# Substitutions in a nanobody against a winged helix-turn-helix protein

The target was a winged helix-turn-helix domain-containing protein from Nocardioides lijunqiniae.

Target sequence, possibly a single domain: MFDVQDVRLDPESRRAWRGAQEVVLSRKEFDLVHALISRAGDVVTRDELMREVWHTSFWTSSKTIDVHLGWVRRKLGDDPRAPHLITTVRGRGLRFETGERPTE

Starting nanobody, numbered sequentially along the chain: QVQLQESGGGLVQPGGSLRLSCAASGSTSGIVIMGWYRQAPGKQREQVATIDSSGDTDYADSVKGRFTISRDNAKNTVYLQMNSLKPEDTAVYYCNAVKALPGYRFTESWGQGTQVTVSS

All structures and effects on binding were computed predictions, not measurements.

## p.Ser29Phe, p.Ser54Gly and p.Val98Ala

This mutant was strongly favored by the calculation over the starting nanobody and became the best design so far. In CDR3, Val98 had rested against the target's Val67 and Trp71, whereas the smaller alanine reached only Val67. Position 29 in CDR1 made no lasting contact either way, and Gly54 in CDR2 gave up a marginal one with target Thr60. These contacts did not explain the gain, but all three substitutions were carried forward.

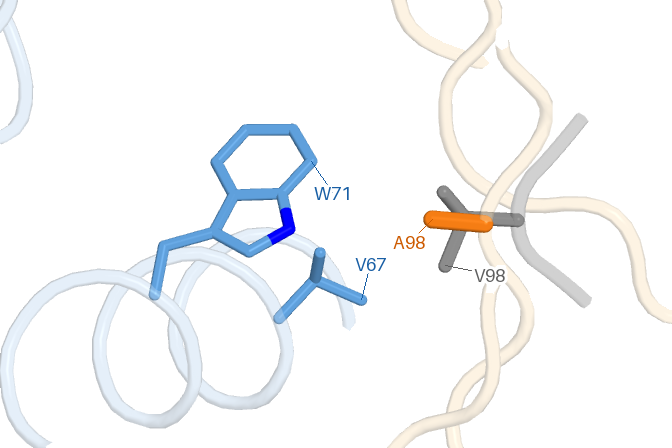
The p.Val98Ala substitution beside Val67 and Trp71, with the old side chain gray, the new one orange and target residues blue. Each close-up shows one of several predicted models, with close polar atoms joined by dashes; the description keeps to bonds found in a majority of the models.

## p.Ser53Phe and p.Tyr104Val

Predicted affinity was essentially unchanged, and neither substitution was kept. Tyr104 in CDR3 had lain against the target's Arg46, Asp66 and Thr88, while valine retained only Asp66. Phe53 in CDR2 lost serine's faint contact with target Ser61. The tyrosine's wider reach appeared dispensable.

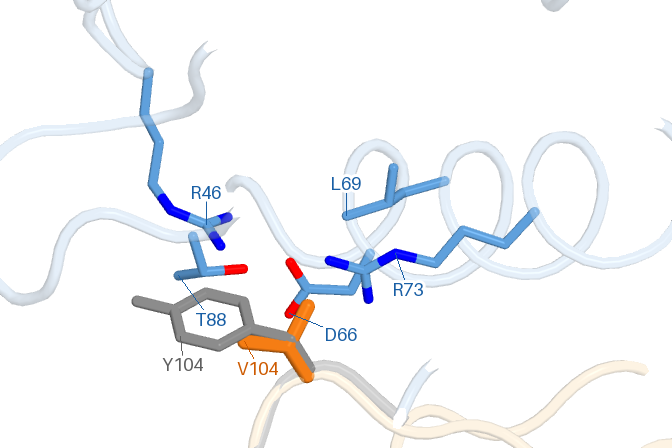
The p.Tyr104Val substitution with target Arg46, Asp66, Leu69, Arg73 and Thr88.

## p.Val32Trp and p.Tyr104His

By the score, this pair was inferior to the best design so far. His104 formed hydrogen bonds to the target's Arg46 and Asp66, but Trp32 in CDR1 lost valine's packing against target Lys63, Thr64 and Val67. The indole may have been too bulky for that helical surface.

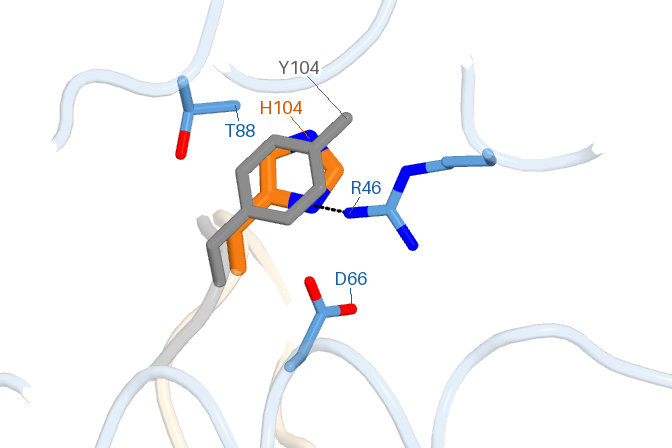
The p.Tyr104His substitution with target Arg46, Asp66 and Thr88.

## p.Asp56Glu, p.Asp58Asn and p.Lys99His

Predicted affinity was much lower. In CDR2, Glu56 preserved the salt bridge to target Lys28, but Asn58 lost aspartate's hydrogen bond to the Lys28 backbone and merely grazed that region. His99 in CDR3 stayed peripheral, as lysine had been. Removing a negative charge beside the target's Arg27 and Lys28 was a plausible cause.

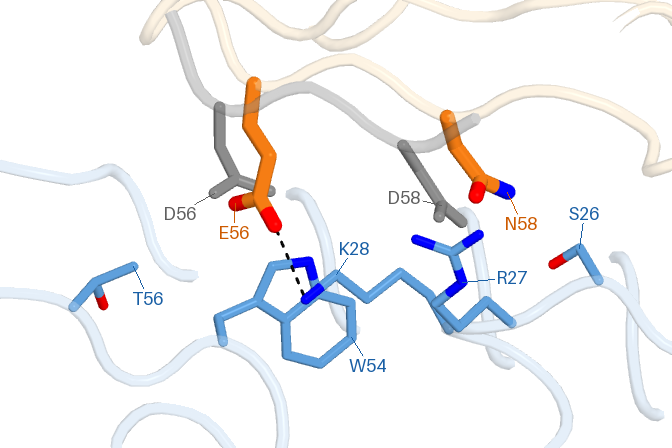
The p.Asp58Asn and p.Asp56Glu substitutions near target Ser26, Arg27, Lys28 and Trp54.

## p.Tyr104His, p.Phe106Leu and p.Glu108Ala

The calculation strongly disfavored this CDR3 mutant and could not place it reliably. Besides replacing Tyr104, it removed the Phe106 ring from the target's Val67, Gly70 and Trp71. Alanine also could not supply Glu108's hydrogen bond to target Trp71 or its salt bridge to Arg74. Either loss could have mattered.

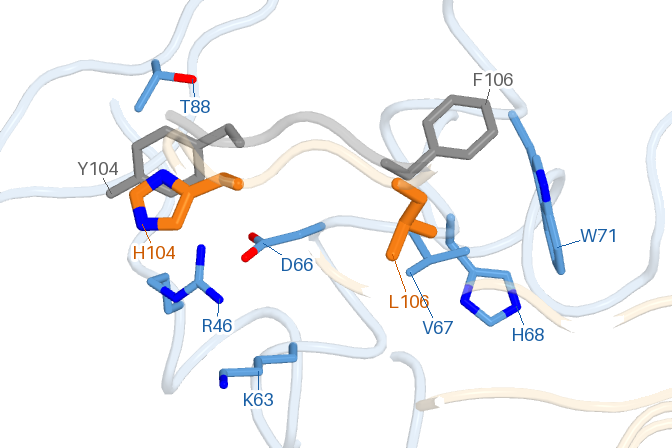
The p.Tyr104His and p.Phe106Leu substitutions, overlaid on the earlier pose, near target Arg46, Asp66, Val67 and Trp71.

## p.Ser53Asp and p.Asp58Gly

This mutant was inferior by the score. Asp53 only brushed target Ser61, as serine had, while Gly58 gave up both the packing and the backbone hydrogen bond at target Lys28. An acid at position 53 apparently could not replace the one at 58.

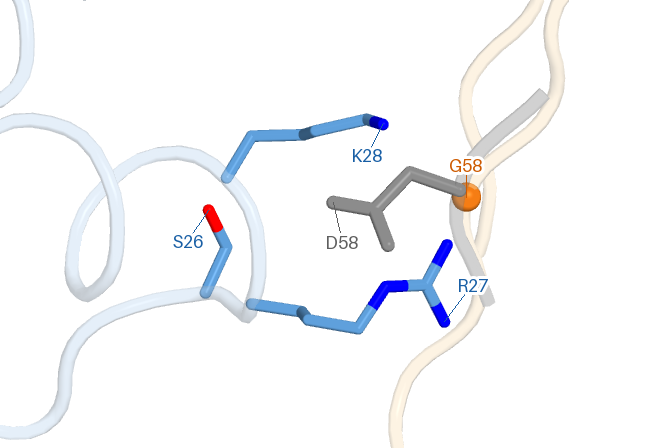
The p.Asp58Gly substitution beside target Ser26, Arg27 and Lys28.

## p.Ser53Leu, p.Asp58Met and p.Ala100Ile

Here predicted affinity was far lower. Met58 still lay against target Lys28 but lacked the hydrogen bond, and Leu53 made no stable contact. In CDR3, Ile100 met the target's Asp66 and Val67 where alanine had met Lys63, and the binder's Val32 lost target Thr64. The added hydrophobic bulk seemed a poor exchange for the native fit.

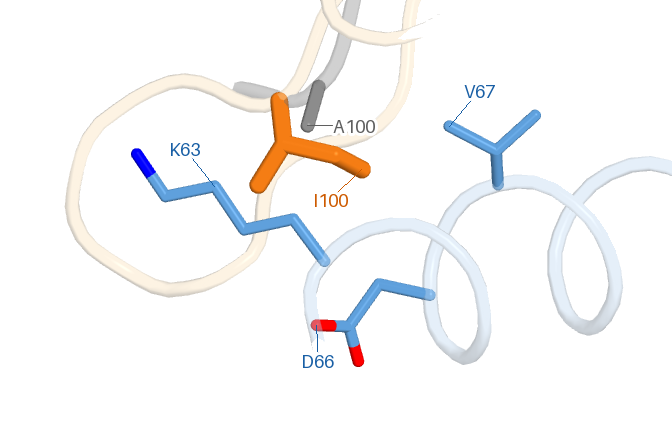
The p.Ala100Ile substitution with target Lys63, Asp66 and Val67.

## p.Ser53Arg and p.Tyr104Gly

The calculation favored this pair, and the mutant became the best design so far, with both substitutions carried forward. Arg53 had no persistent target contact. Gly104 traded tyrosine's packing for glancing contacts with the target's Asp66, Gly70 and Arg73, and the binder's Phe106 left Val67. Glycine may have let CDR3 settle differently, but the contacts did not account for the gain, and neither substitution was tested alone.

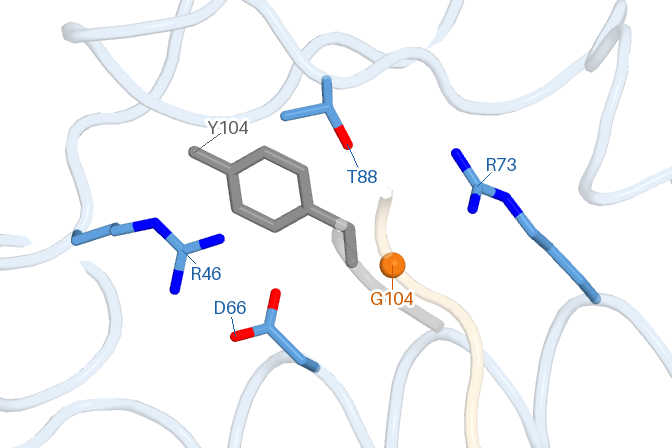
The p.Tyr104Gly substitution with target Arg46, Asp66, Arg73 and Thr88.

## p.Ile33Asn and p.Phe106Val

Against the new best design so far, this mutant was markedly inferior by the score, and its placement was uncertain. Ile33 in CDR1 had covered the target's Thr64, Val67 and Trp71, and Phe106 had covered Gly70, Trp71 and Arg74. A polar amide and a short valine probably left this largely nonpolar patch poorly buried.

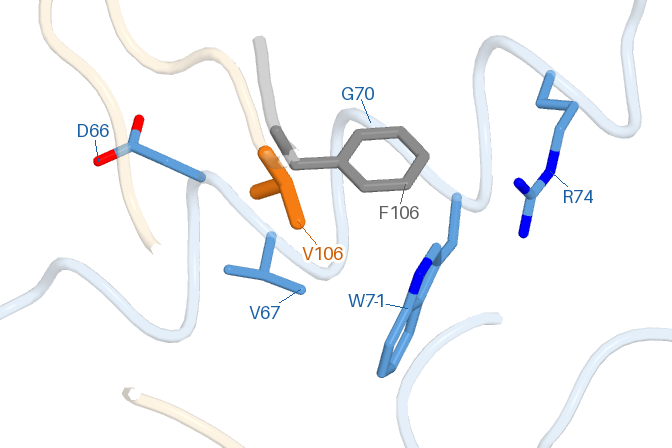
The p.Phe106Val substitution, overlaid on the earlier pose, near target Val67, Gly70, Trp71 and Arg74.

## p.Val32Lys, p.Asp58His and p.Lys99Tyr

These substitutions were heavily disfavored by the calculation, which found no dependable binding mode. Lys32 would bring a positive charge near target Lys63, and His58 removed the acid beside target Arg27 and Lys28. Both changes looked electrostatically unhelpful, whereas Tyr99 replaced a residue with little direct contact.

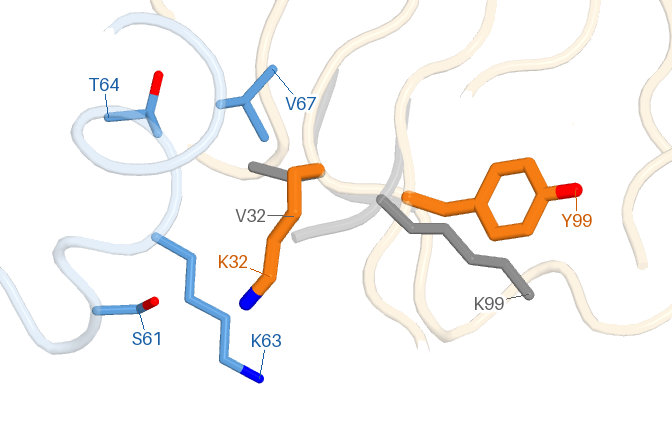
The p.Val32Lys and p.Lys99Tyr substitutions, overlaid on the earlier pose, near target Ser61, Lys63, Thr64 and Val67.

## p.Lys99Val and p.Gly103Trp

Predicted affinity was lower for this CDR3 pair. Lys99 had skimmed target Val67, and Gly103 target Arg73 and Pro80, but neither replacement held a contact. The binder's Phe106 exchanged target Arg74 for Val67, suggesting an indirect effect on the loop.

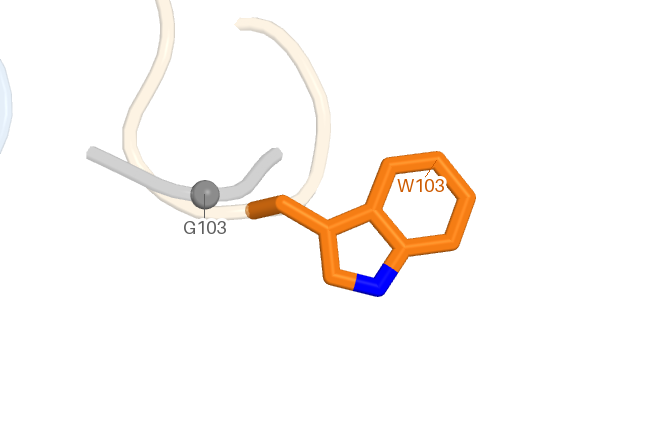
The p.Gly103Trp substitution, with no target residue near enough to draw.

## p.Val32Pro, p.Asp52Lys and p.Asp56Asn

By the score this mutant was far inferior, and no convincing complex emerged. Neutral Asn56 could not reproduce the salt bridge to target Lys28. Lys52 reversed a CDR2 charge near the target's Trp54 and Thr64, and proline may have distorted CDR1 where Val32 had packed. Their contributions could not be separated.

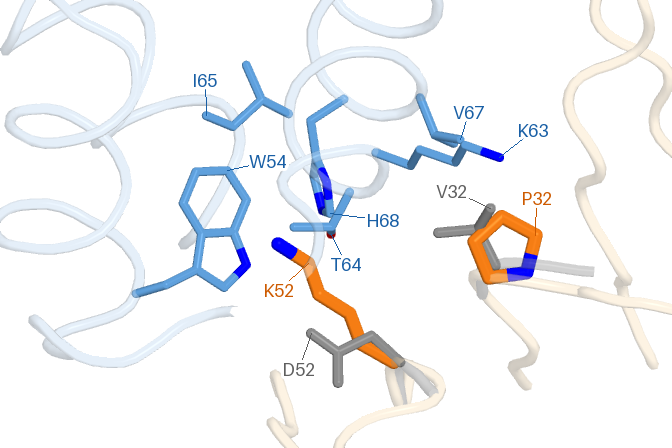
The p.Val32Pro and p.Asp52Lys substitutions, overlaid on the earlier pose, near target Trp54, Lys63, Thr64 and Val67.

## p.Asp52Val and p.Lys99Val

The calculation disfavored this pair by a wide margin, although both original residues were only marginally in contact. Val52 grazed the target's Trp54 and Thr64 as aspartate had, and Val99 lost its slight contact with Val67. Elsewhere, the binder's Val32 lost Val67, and Phe106 again exchanged Arg74 for Val67. Asp52 and Lys99 may therefore have helped position their neighbors.

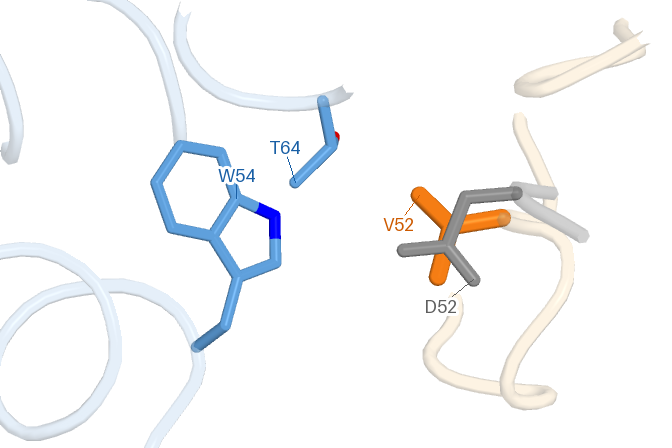
The p.Asp52Val substitution beside target Trp54 and Thr64.

## p.Ile33Leu, p.Asp58Glu and p.Glu108Tyr

Predicted affinity was sharply lower, with no trustworthy pose. Tyr108 removed the charge that had paired with target Arg74. Leu33 and Glu58 conserved chemistry but altered branching and reach, which may have mattered against the target's Trp71 and the Lys28 backbone, respectively.

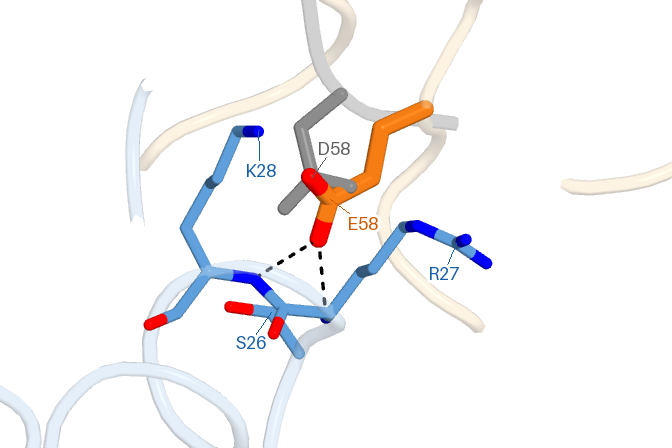
The p.Asp58Glu substitution, overlaid on the earlier pose, beside target Ser26, Arg27 and Lys28.

## p.Asp58Tyr, p.Lys99Glu and p.Gly103Tyr

This mutant was greatly inferior by the score. Tyr103 added hydrogen bonds to the target's Arg73 and Arg90 and packed against Thr88, while Glu99 remained peripheral. However, Tyr58 left target Arg27 and Lys28 for Ser26, and the binder's Asp56 lost target Trp54. The new CDR3 contacts apparently did not offset the disruption of CDR2.

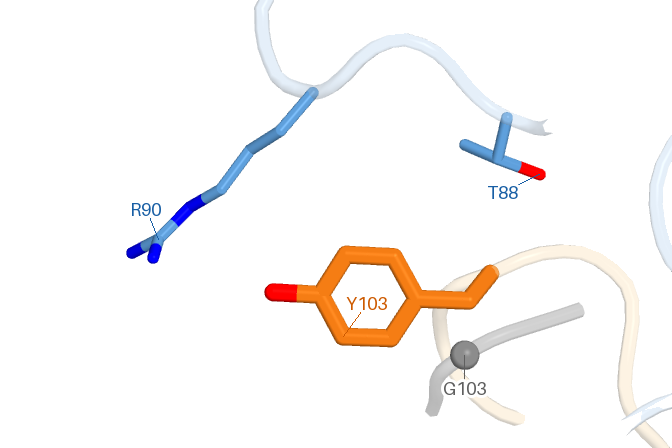
The p.Gly103Tyr substitution with target Thr88 and Arg90.

## p.Ala100Tyr and p.Arg105Lys

The pair was disfavored by the calculation. Tyr100 kept target Lys63 and added a hydrogen bond to Asp66, while Lys105 lost arginine's light contact with target Pro80. The binder's Val32 lost Val67, and Phe106 exchanged Arg74 for Val67. As with isoleucine, a larger residue at position 100 may have displaced Val32.

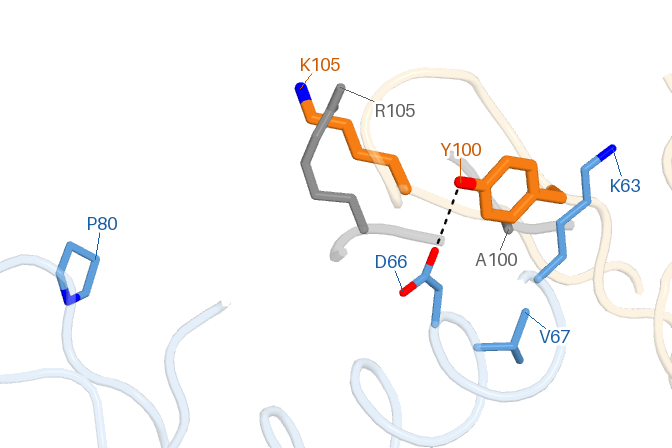
The p.Ala100Tyr and p.Arg105Lys substitutions with target Lys63, Asp66, Val67 and Pro80.

## p.Ile33Asn, p.Asp58Tyr and p.Phe106Trp

Predicted affinity was much lower, and the binding mode was unresolved. Asn33 put a polar group where isoleucine had met target Val67 and Trp71, and Tyr58 removed the carboxylate at target Lys28. With those changes present, the fit of the larger Trp106 ring could not be judged.

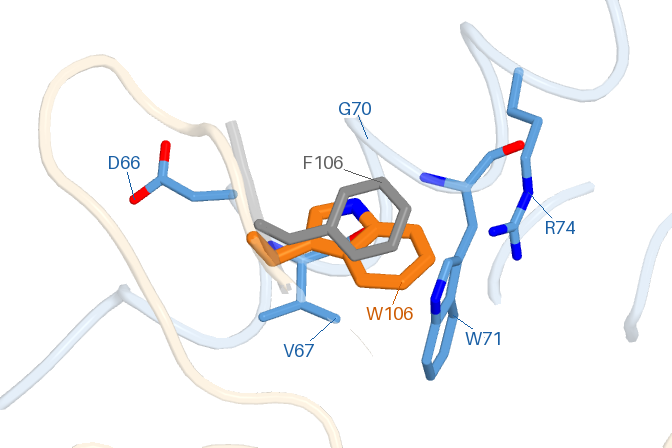
The p.Phe106Trp substitution, overlaid on the earlier pose, near target Val67, Gly70, Trp71 and Arg74.

## The final design and the target's preferences

The best design overall carried p.Ser29Phe, p.Ser53Arg, p.Ser54Gly, p.Val98Ala and p.Tyr104Gly. Its predicted affinity was far higher than at the start, and its interface was modelled with confidence.

Final sequence: QVQLQESGGGLVQPGGSLRLSCAASGSTFGIVIMGWYRQAPGKQREQVATIDRGGDTDYADSVKGRFTISRDNAKNTVYLQMNSLKPEDTAVYYCNAAKALPGGRFTESWGQGTQVTVSS

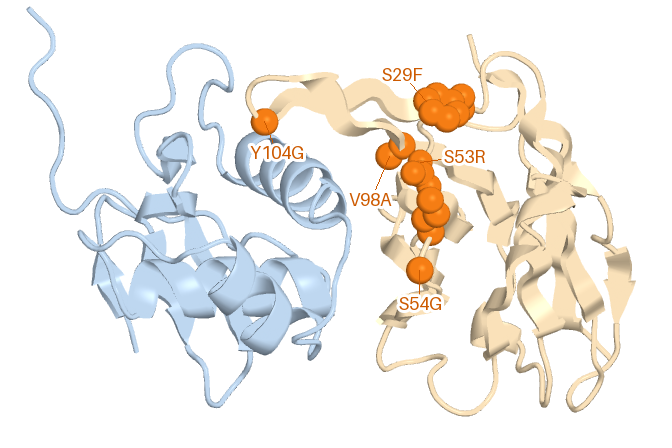
The final complex, with the target pale blue, the nanobody pale orange and the substituted side chains as orange spheres.

The predictions favored nonpolar cover for the target's helical face from Lys63 to Arg74: branched aliphatic side chains at binder positions 32 and 33, a small alanine at 100 and a phenyl ring at 106. They also favored acids at both ends of the site, with the binder's Glu108 engaging target Trp71 and Arg74, Asp56 pairing with Lys28, and Asp58 bonding to the Lys28 backbone. Every mutant that replaced Asp58 was disfavored, although each carried other substitutions.

Small residues at binder positions 54, 98 and 104 accompanied the predicted gains, and position 53 tolerated large ones. The predictions argued against removing the interface acids, placing polar or charged groups at 32 or 33, enlarging 32, 100 or 103 for extra contacts, and treating Asp52 and Lys99 as freely replaceable.